User: The target is an HNH domain-containing protein.

Target sequence: MKSIIPGEDDKRCFICQKYGPEHVHHCLHGPYRWLADKYGLTVHLCVSCHMLLHDKGRYDRELEALAQEAFESKYSHEEFMQIFQKNWR

Starting nanobody sequence: QVQLQESGGGLVQAGGSLRLSCAVSGISFSTAVMYWYRQAPGKQRELVAIILSSGRTLYADSAKGRFTISRDNTKNTVYLQMDNLKPEDTAVYYCNARAKSSSYWGQGTQVTVSS

Here is the predicted structure of the unmutated complex.
Amino acid sequence: MKSIIPGEDDKRCFICQKYGPEHVHHCLHGPYRWLADKYGLTVHLCVSCHMLLHDKGRYDRELEALAQEAFESKYSHEEFMQIFQKNWR
Amino acid sequence: QVQLQESGGGLVQAGGSLRLSCAVSGISFSTAVMYWYRQAPGKQRELVAIILSSGRTLYADSAKGRFTISRDNTKNTVYLQMDNLKPEDTAVYYCNARAKSSSYWGQGTQVTVSS
């Protein structure tokens, strides 16, 4: 699904803003990754920023919160809690 | 026409503070994601802080605990409060606005921290 995160229509890395990012980062992980994919809770990252996020855990909490905020802006908090059964805000 | 105008840079002694401002026109500021970056001579531009349209913030490690990003949607302005400045913070500071389908850069403001 196309991302619902603000600014993801632009082909720039969410973190560094460099044009032409090659990686799609799912803002929710593990058992929630398929839901992030289903609802477009993704950002585009360049290789460098993608490596920092995965290798260092950098910005994980912020991106998880961003995903929930974007979902709740489009749908609702009640619907988020019914589907995900977890709160990252 | 989109315009981002940084201000508030200058020369300051180590341990001092500066407040940078970036006034934005020509886009819907309240829905934009706002960024501060910096670039020291001979180095790549690096992230300092992000503030989302919701007000949620994200900081680079070098800024945590010393810098505060904020926004005032009534003035279409994003701020960077920089406290306990160090010579390593010397750089040109740039604001960036990420709108729905484009991003826009300011021209930058120089911050110089003397020891």

Reply: Every structure and every effect on binding here is a computational prediction, not a measurement.

User: Is the nanobody with Y35→H + R98→Q a better binder than its parent, the starting design?

Reply: No, it is predicted to be far poorer. In the parent, binder Y35 hydrogen-bonds to the target's F14 backbone and Q17. Binder R98 hydrogen-bonds to the target backbone at G7, R12 and C13 and forms a salt bridge with E8. The variant has no reliable pose; the shorter side chains probably cannot span this network.

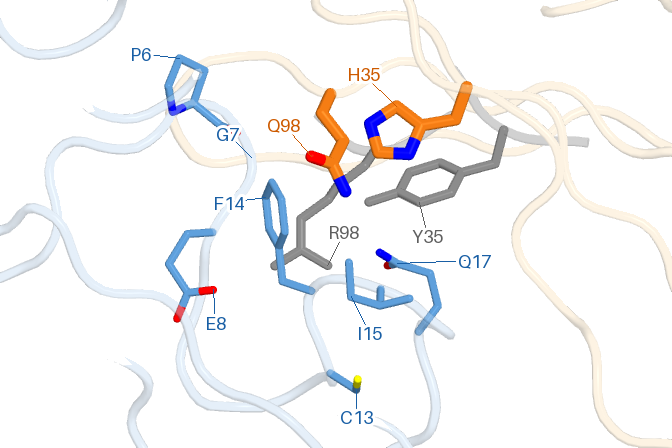
Y35→H + R98→Q near target E8, F14 and Q17, with old side chains gray, new ones orange and target residues blue. In every panel, a dashed line is a polar contact in that particular model; the text follows the consensus of the predictions, so the two can differ.

User: Does R56→S + K100→R enhance affinity over the parent?

Reply: No, predicted affinity is greatly diminished. Binder R56 lies against target A65 and pairs with E69, while binder K100 only grazes the target's G7–D10 loop. No dependable pose emerges. Losing the salt bridge is a plausible cause, though neither substitution is isolated.

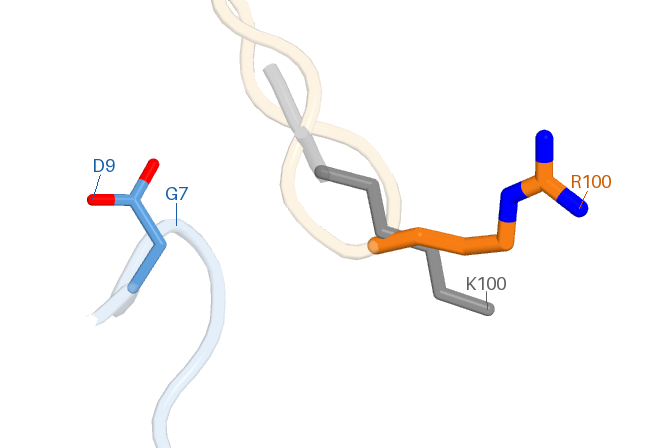
K100→R beside target G7 and D9.

User: What is the impact of R98→N + S102→G on binding strength?

Reply: Predicted strength decreases sharply, and the binder's placement becomes uncertain. Binder S102 merely brushes target D10, so suspicion falls on position 98, where asparagine lacks arginine's reach and charge.

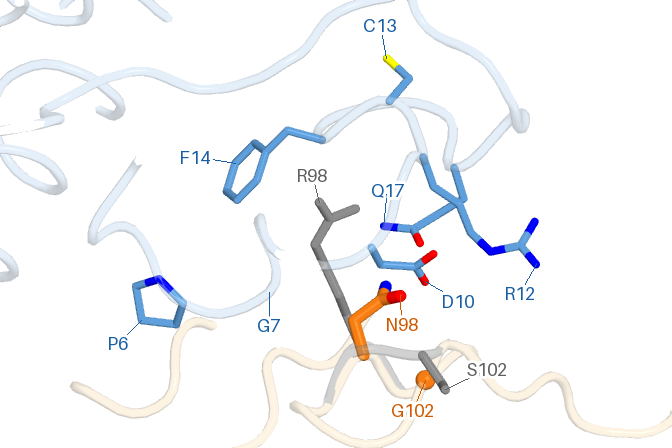
R98→N + S102→G overlaid on the parent's pose, near target D10, R12 and C13.

User: Does T57→N + R98→P bind less well than the parent?

Reply: Yes, much less well in the prediction, with no trustworthy pose. Binder T57 hardly meets target E62. Proline cannot donate the hydrogen bonds that binder R98 makes, and may also distort CDR3.

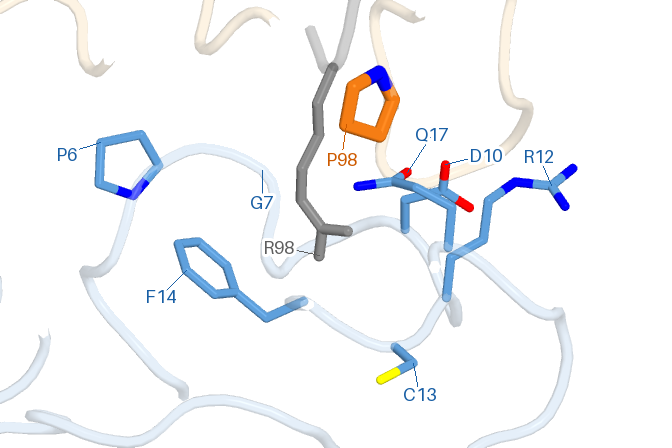
R98→P overlaid on the parent's pose, near target G7, R12 and C13.

User: Would you expect S54→N to destabilise the complex?

Reply: Yes, it is predicted to be strongly destabilised. Binder S54, in CDR2, hydrogen-bonds to E69 on a target helix. Asparagine can hydrogen-bond too, yet the variant cannot be placed confidently, suggesting that serine's small size matters.

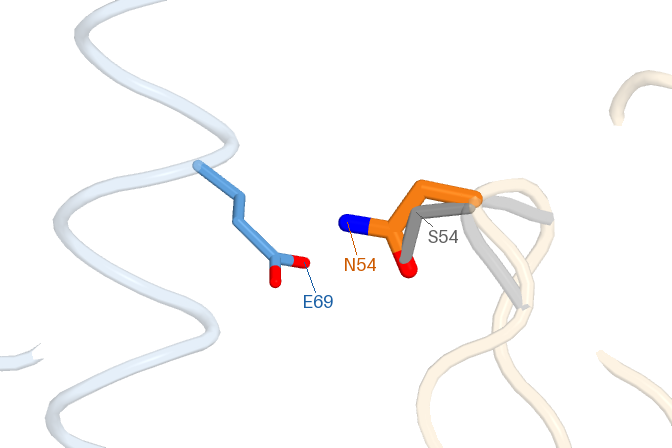
S54→N overlaid on the parent's pose, beside target E69.

User: Does T31→D + S102→G make a better binder?

Reply: Yes, it is predicted to be better, and it becomes the parent. Binder position 31 has no steady target contact either way. Binder G102 skims target R12 as well as D10, and neighbouring S103 now rests against that arginine, although binder Y37 loses its packing on target Q17. Glycine may let CDR3 settle closer, but either substitution could be responsible.

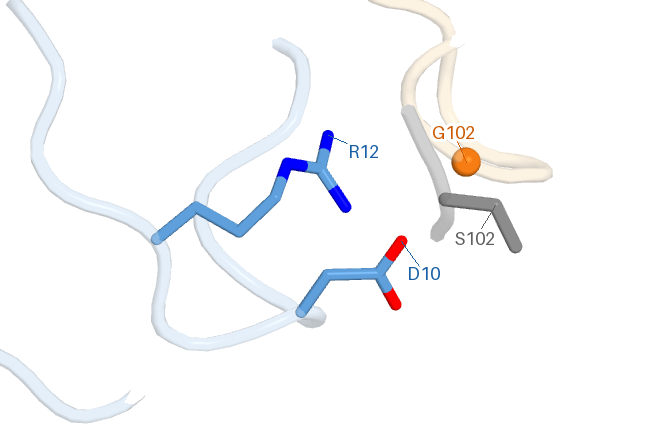
S102→G beside target D10 and R12.

User: Does G102→E + S103→Y show enhanced affinity?

Reply: No, computed affinity is much diminished. In the parent, binder S103 sits against target R12 and hydrogen-bonds to Q17. The variant finds no convincing pose, perhaps because two larger side chains crowd this loop.

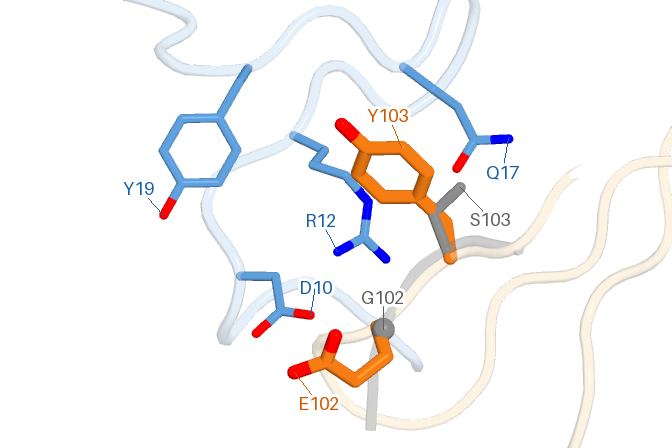
G102→E + S103→Y overlaid on the parent's pose, near target D10, R12 and Q17.

User: How does L52→F + A99→S affect binding strength?

Reply: Predicted strength increases, and both substitutions carry forward. Binder L52 packs against target L66, whereas F52 also reaches F14, plausibly filling a hydrophobic patch better. Binder position 99 only shifts a glancing contact from target G7 to D10. Binder L47, R56 and R98 gain contacts with target I15, L66 and D10, respectively. The credit belongs to the pair.

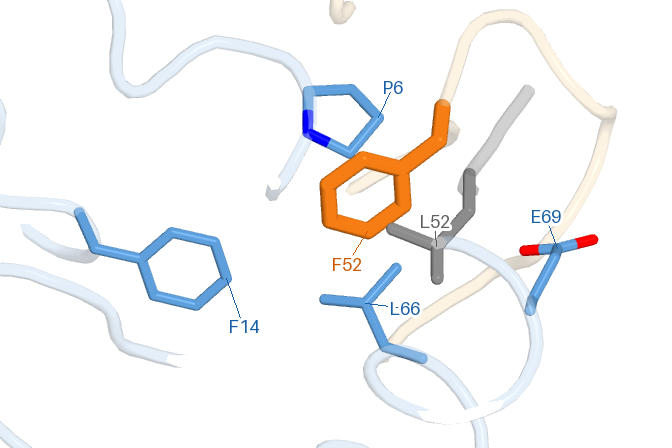
L52→F near target F14 and L66.

User: Does F52→L + K100→S bind less well?

Reply: Yes, it is predicted to bind less well. Binder L52 keeps target L66 but loses F14, and binder S100 gives up the lysine's packing against target D9. This fits a benefit from the aromatic ring, though the lysine may contribute too.

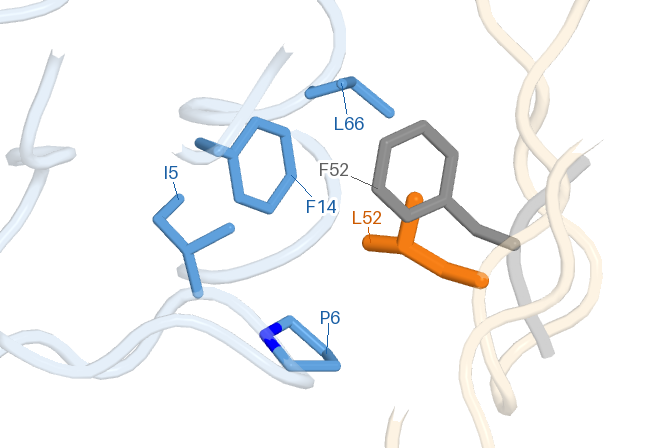
F52→L near target P6, F14 and L66.

User: Would V33→L + S103→D destabilise the complex?

Reply: Yes, severely, according to the prediction. Binder D103 forms a salt bridge with target R12 but loses the hydrogen bond to Q17. Binder L33 only grazes target P6, where valine packs. The pose shifts and binder F52 leaves target F14, so the new charge pair apparently cannot offset a poorer fit.

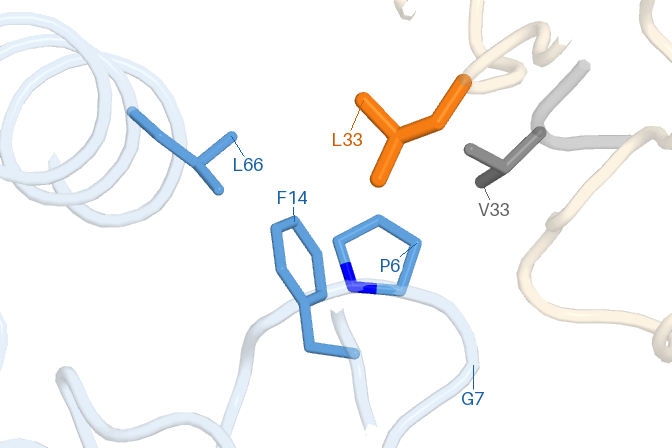
V33→L near target P6, F14 and L66.

User: Is S54→E + K100→R a better binder?

Reply: No, it is predicted to be far poorer, with no reliable pose. In the parent, binder S54 hydrogen-bonds to target E69 and binder K100 lies against target D9. Like asparagine, glutamate may be too large at 54, and it could also repel target E69.

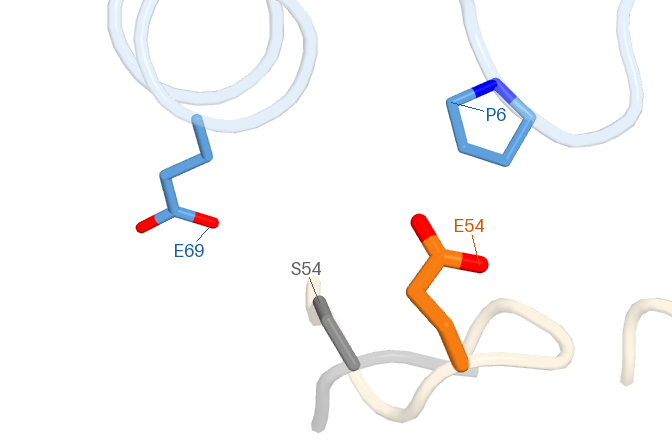
S54→E near target P6 and E69.

User: Does S53→L enhance affinity?

Reply: Yes, predicted affinity is enhanced, making this the new parent. Binder S53 has no steady contact, whereas leucine packs against target P6, probably covering its nonpolar ring. Elsewhere, binder R98 switches a salt bridge from target D10 to D9, and binder I50 loses its packing with target F14.

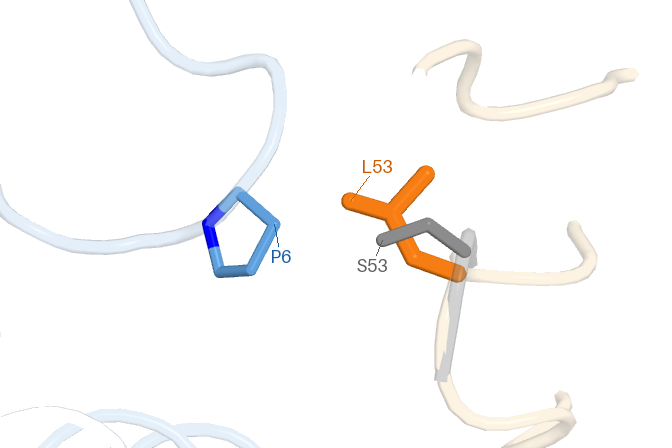
S53→L beside target P6.

User: What does R56→V + Y59→V do to binding strength?

Reply: Predicted strength decreases steeply, leaving the pose uncertain. Binder R56 lies along target A65, L66 and E69, forming a salt bridge with the last, while binder Y59 scarcely meets the target's own Y59. Short, uncharged valine at 56 is the likelier cause.

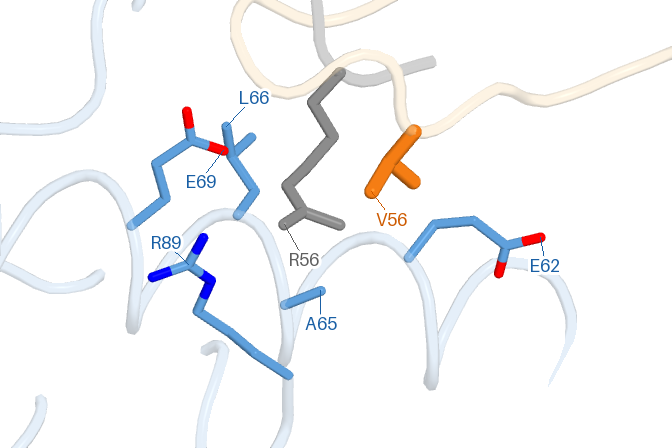
R56→V near target A65, L66 and E69.

User: Does F52→L + G102→T bind less well?

Reply: Yes, far less well in the prediction, with no dependable pose. The binder loses the ring that bridges target F14 and L66 and gains a branched side chain near target R12. Either could hurt.

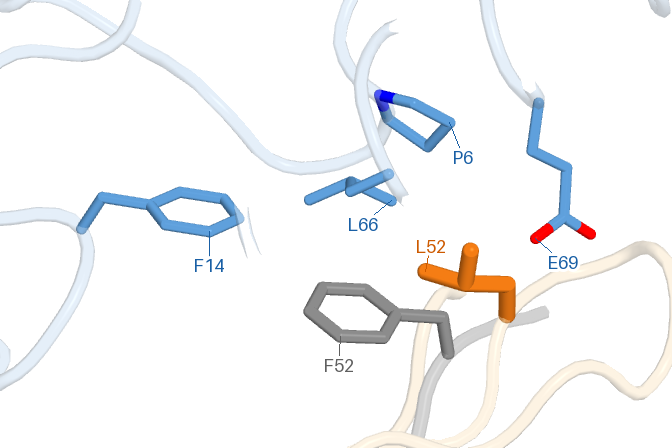
F52→L near target F14, L66 and E69.

User: Would you expect L53→E + R98→L to destabilise the complex?

Reply: Yes, a large destabilisation is expected. Glutamate puts a charge where leucine covers target P6, and leucine at 98 cannot reproduce arginine's hydrogen bonds or its salt bridges with target E8 and D9. Both look mismatched, though no confident placement shows the new contacts.

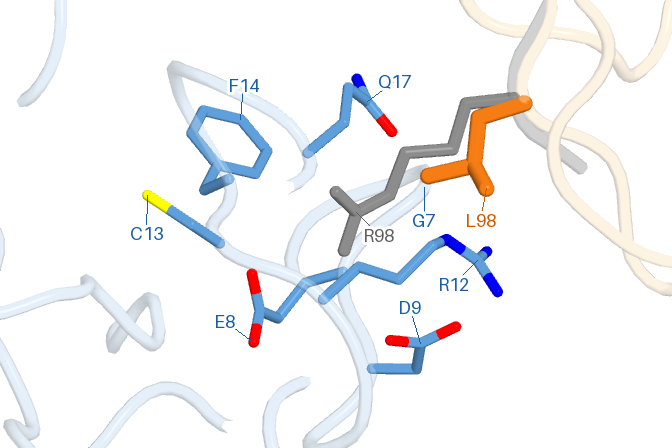
R98→L overlaid on the parent's pose, near target E8, D9 and R12.

User: Does G102→W make a better binder?

Reply: No, it is predicted to be much poorer, without a credible pose. Binder G102 only skims target R12, so lost contacts explain little. Tryptophan may be too bulky, or the loop may need glycine's flexibility.

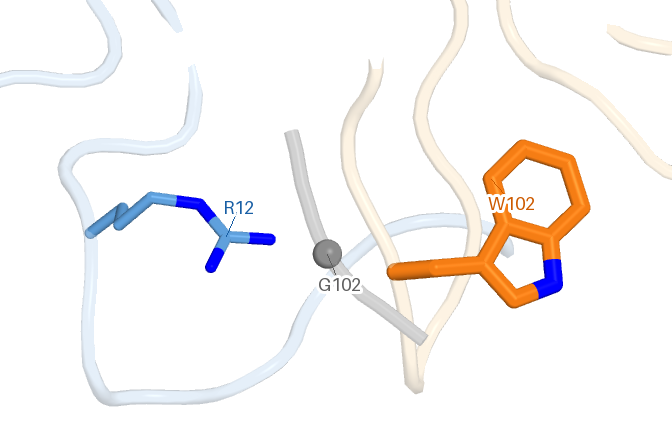
G102→W beside target R12.

User: Does Y59→F + S103→T show enhanced affinity?

Reply: No, modelled affinity is greatly diminished. Binder position 59 stays peripheral. Binder T103 hydrogen-bonds to target R12 instead of Q17, and binder Y37 loses its own bond to Q17 and its packing with target C16, although binder Y35 gains a bond to that glutamine. Threonine's extra methyl may disturb this network.

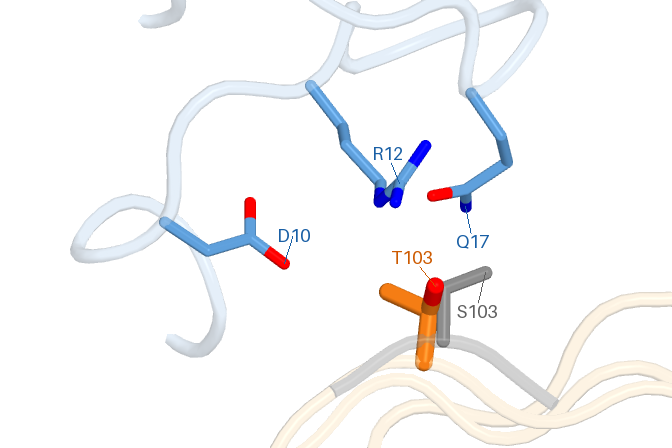
S103→T near target R12 and Q17.

User: What is the impact of N96→T + G102→N?

Reply: Predicted binding strength decreases sharply. Binder N96 packs against target Q17, which threonine hardly reaches, while binder N102 still only brushes target R12. Binder S101 gains a backbone hydrogen bond to target D9, but binder R98 loses its salt bridge with target E8, suggesting a costly rearrangement of CDR3.

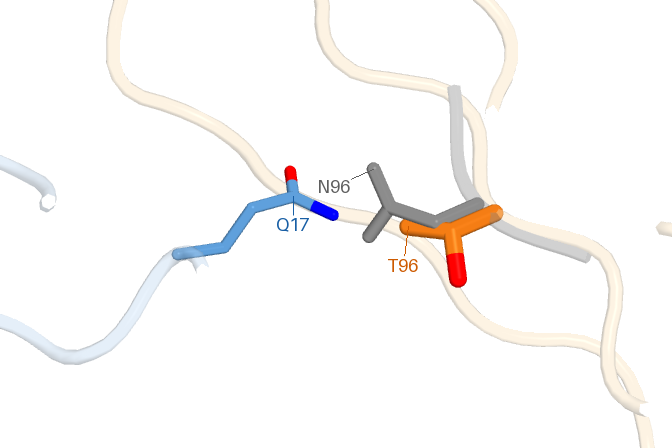
N96→T beside target Q17.

User: Does R56→S + G102→S bind less well?

Reply: Yes, it is predicted to bind far less well. Binder S56 hydrogen-bonds to target E69 but lacks arginine's salt bridge and packing along the helix. Binder S102 stays marginal to target R12, and binder R98 again loses its salt bridge with target E8. Both substitutions may contribute.

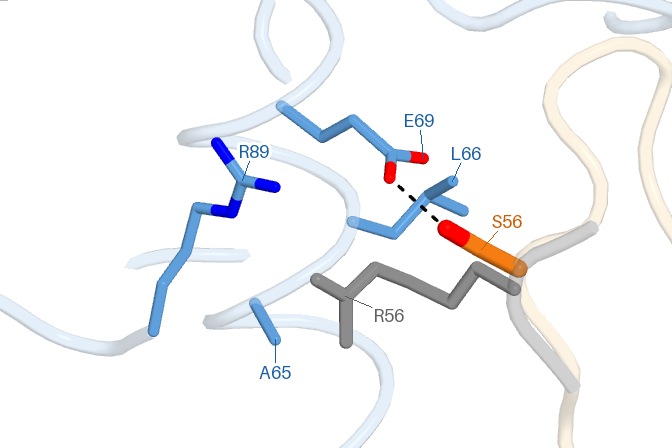
R56→S near target A65, L66 and E69.

User: Which design is best overall, and what does this target want?

Reply: The best carries T31→D + L52→F + S53→L + A99→S + S102→G. It is predicted to bind far better than the start, with moderate confidence in its interface.

Its sequence: QVQLQESGGGLVQAGGSLRLSCAVSGISFSDAVMYWYRQAPGKQRELVAIIFLSGRTLYADSAKGRFTISRDNTKNTVYLQMDNLKPEDTAVYYCNARSKSGSYWGQGTQVTVSS

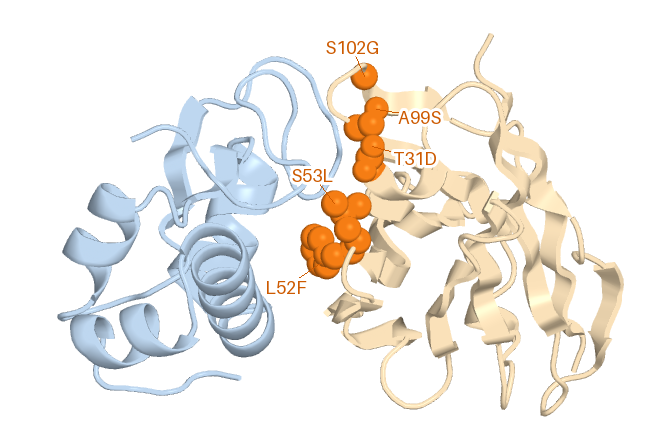
The final complex, with the target pale blue, the binder pale orange and side chains that differ from the start as orange spheres.

At the target's G7–Q17 loop, the predictions favor arginine at binder position 98, reaching both backbone and acidic side chains. Every variant replacing it fares far worse, though each carries a second substitution. Binder Y35 and Y37 hydrogen-bond to the same loop's backbone, while binder N96, S103 and W105 gather around target Q17.

On the target's nonpolar surface, they favor leucine at binder position 53 against target P6 and, on evidence from paired substitutions, phenylalanine at 52 against target F14 and L66. At target E69, they favor the binder's small S54 and long, positive R56.

They argue against enlarging binder positions 54, 102 or 103, and against trading either arginine, 56 or 98, for a shorter, uncharged side chain.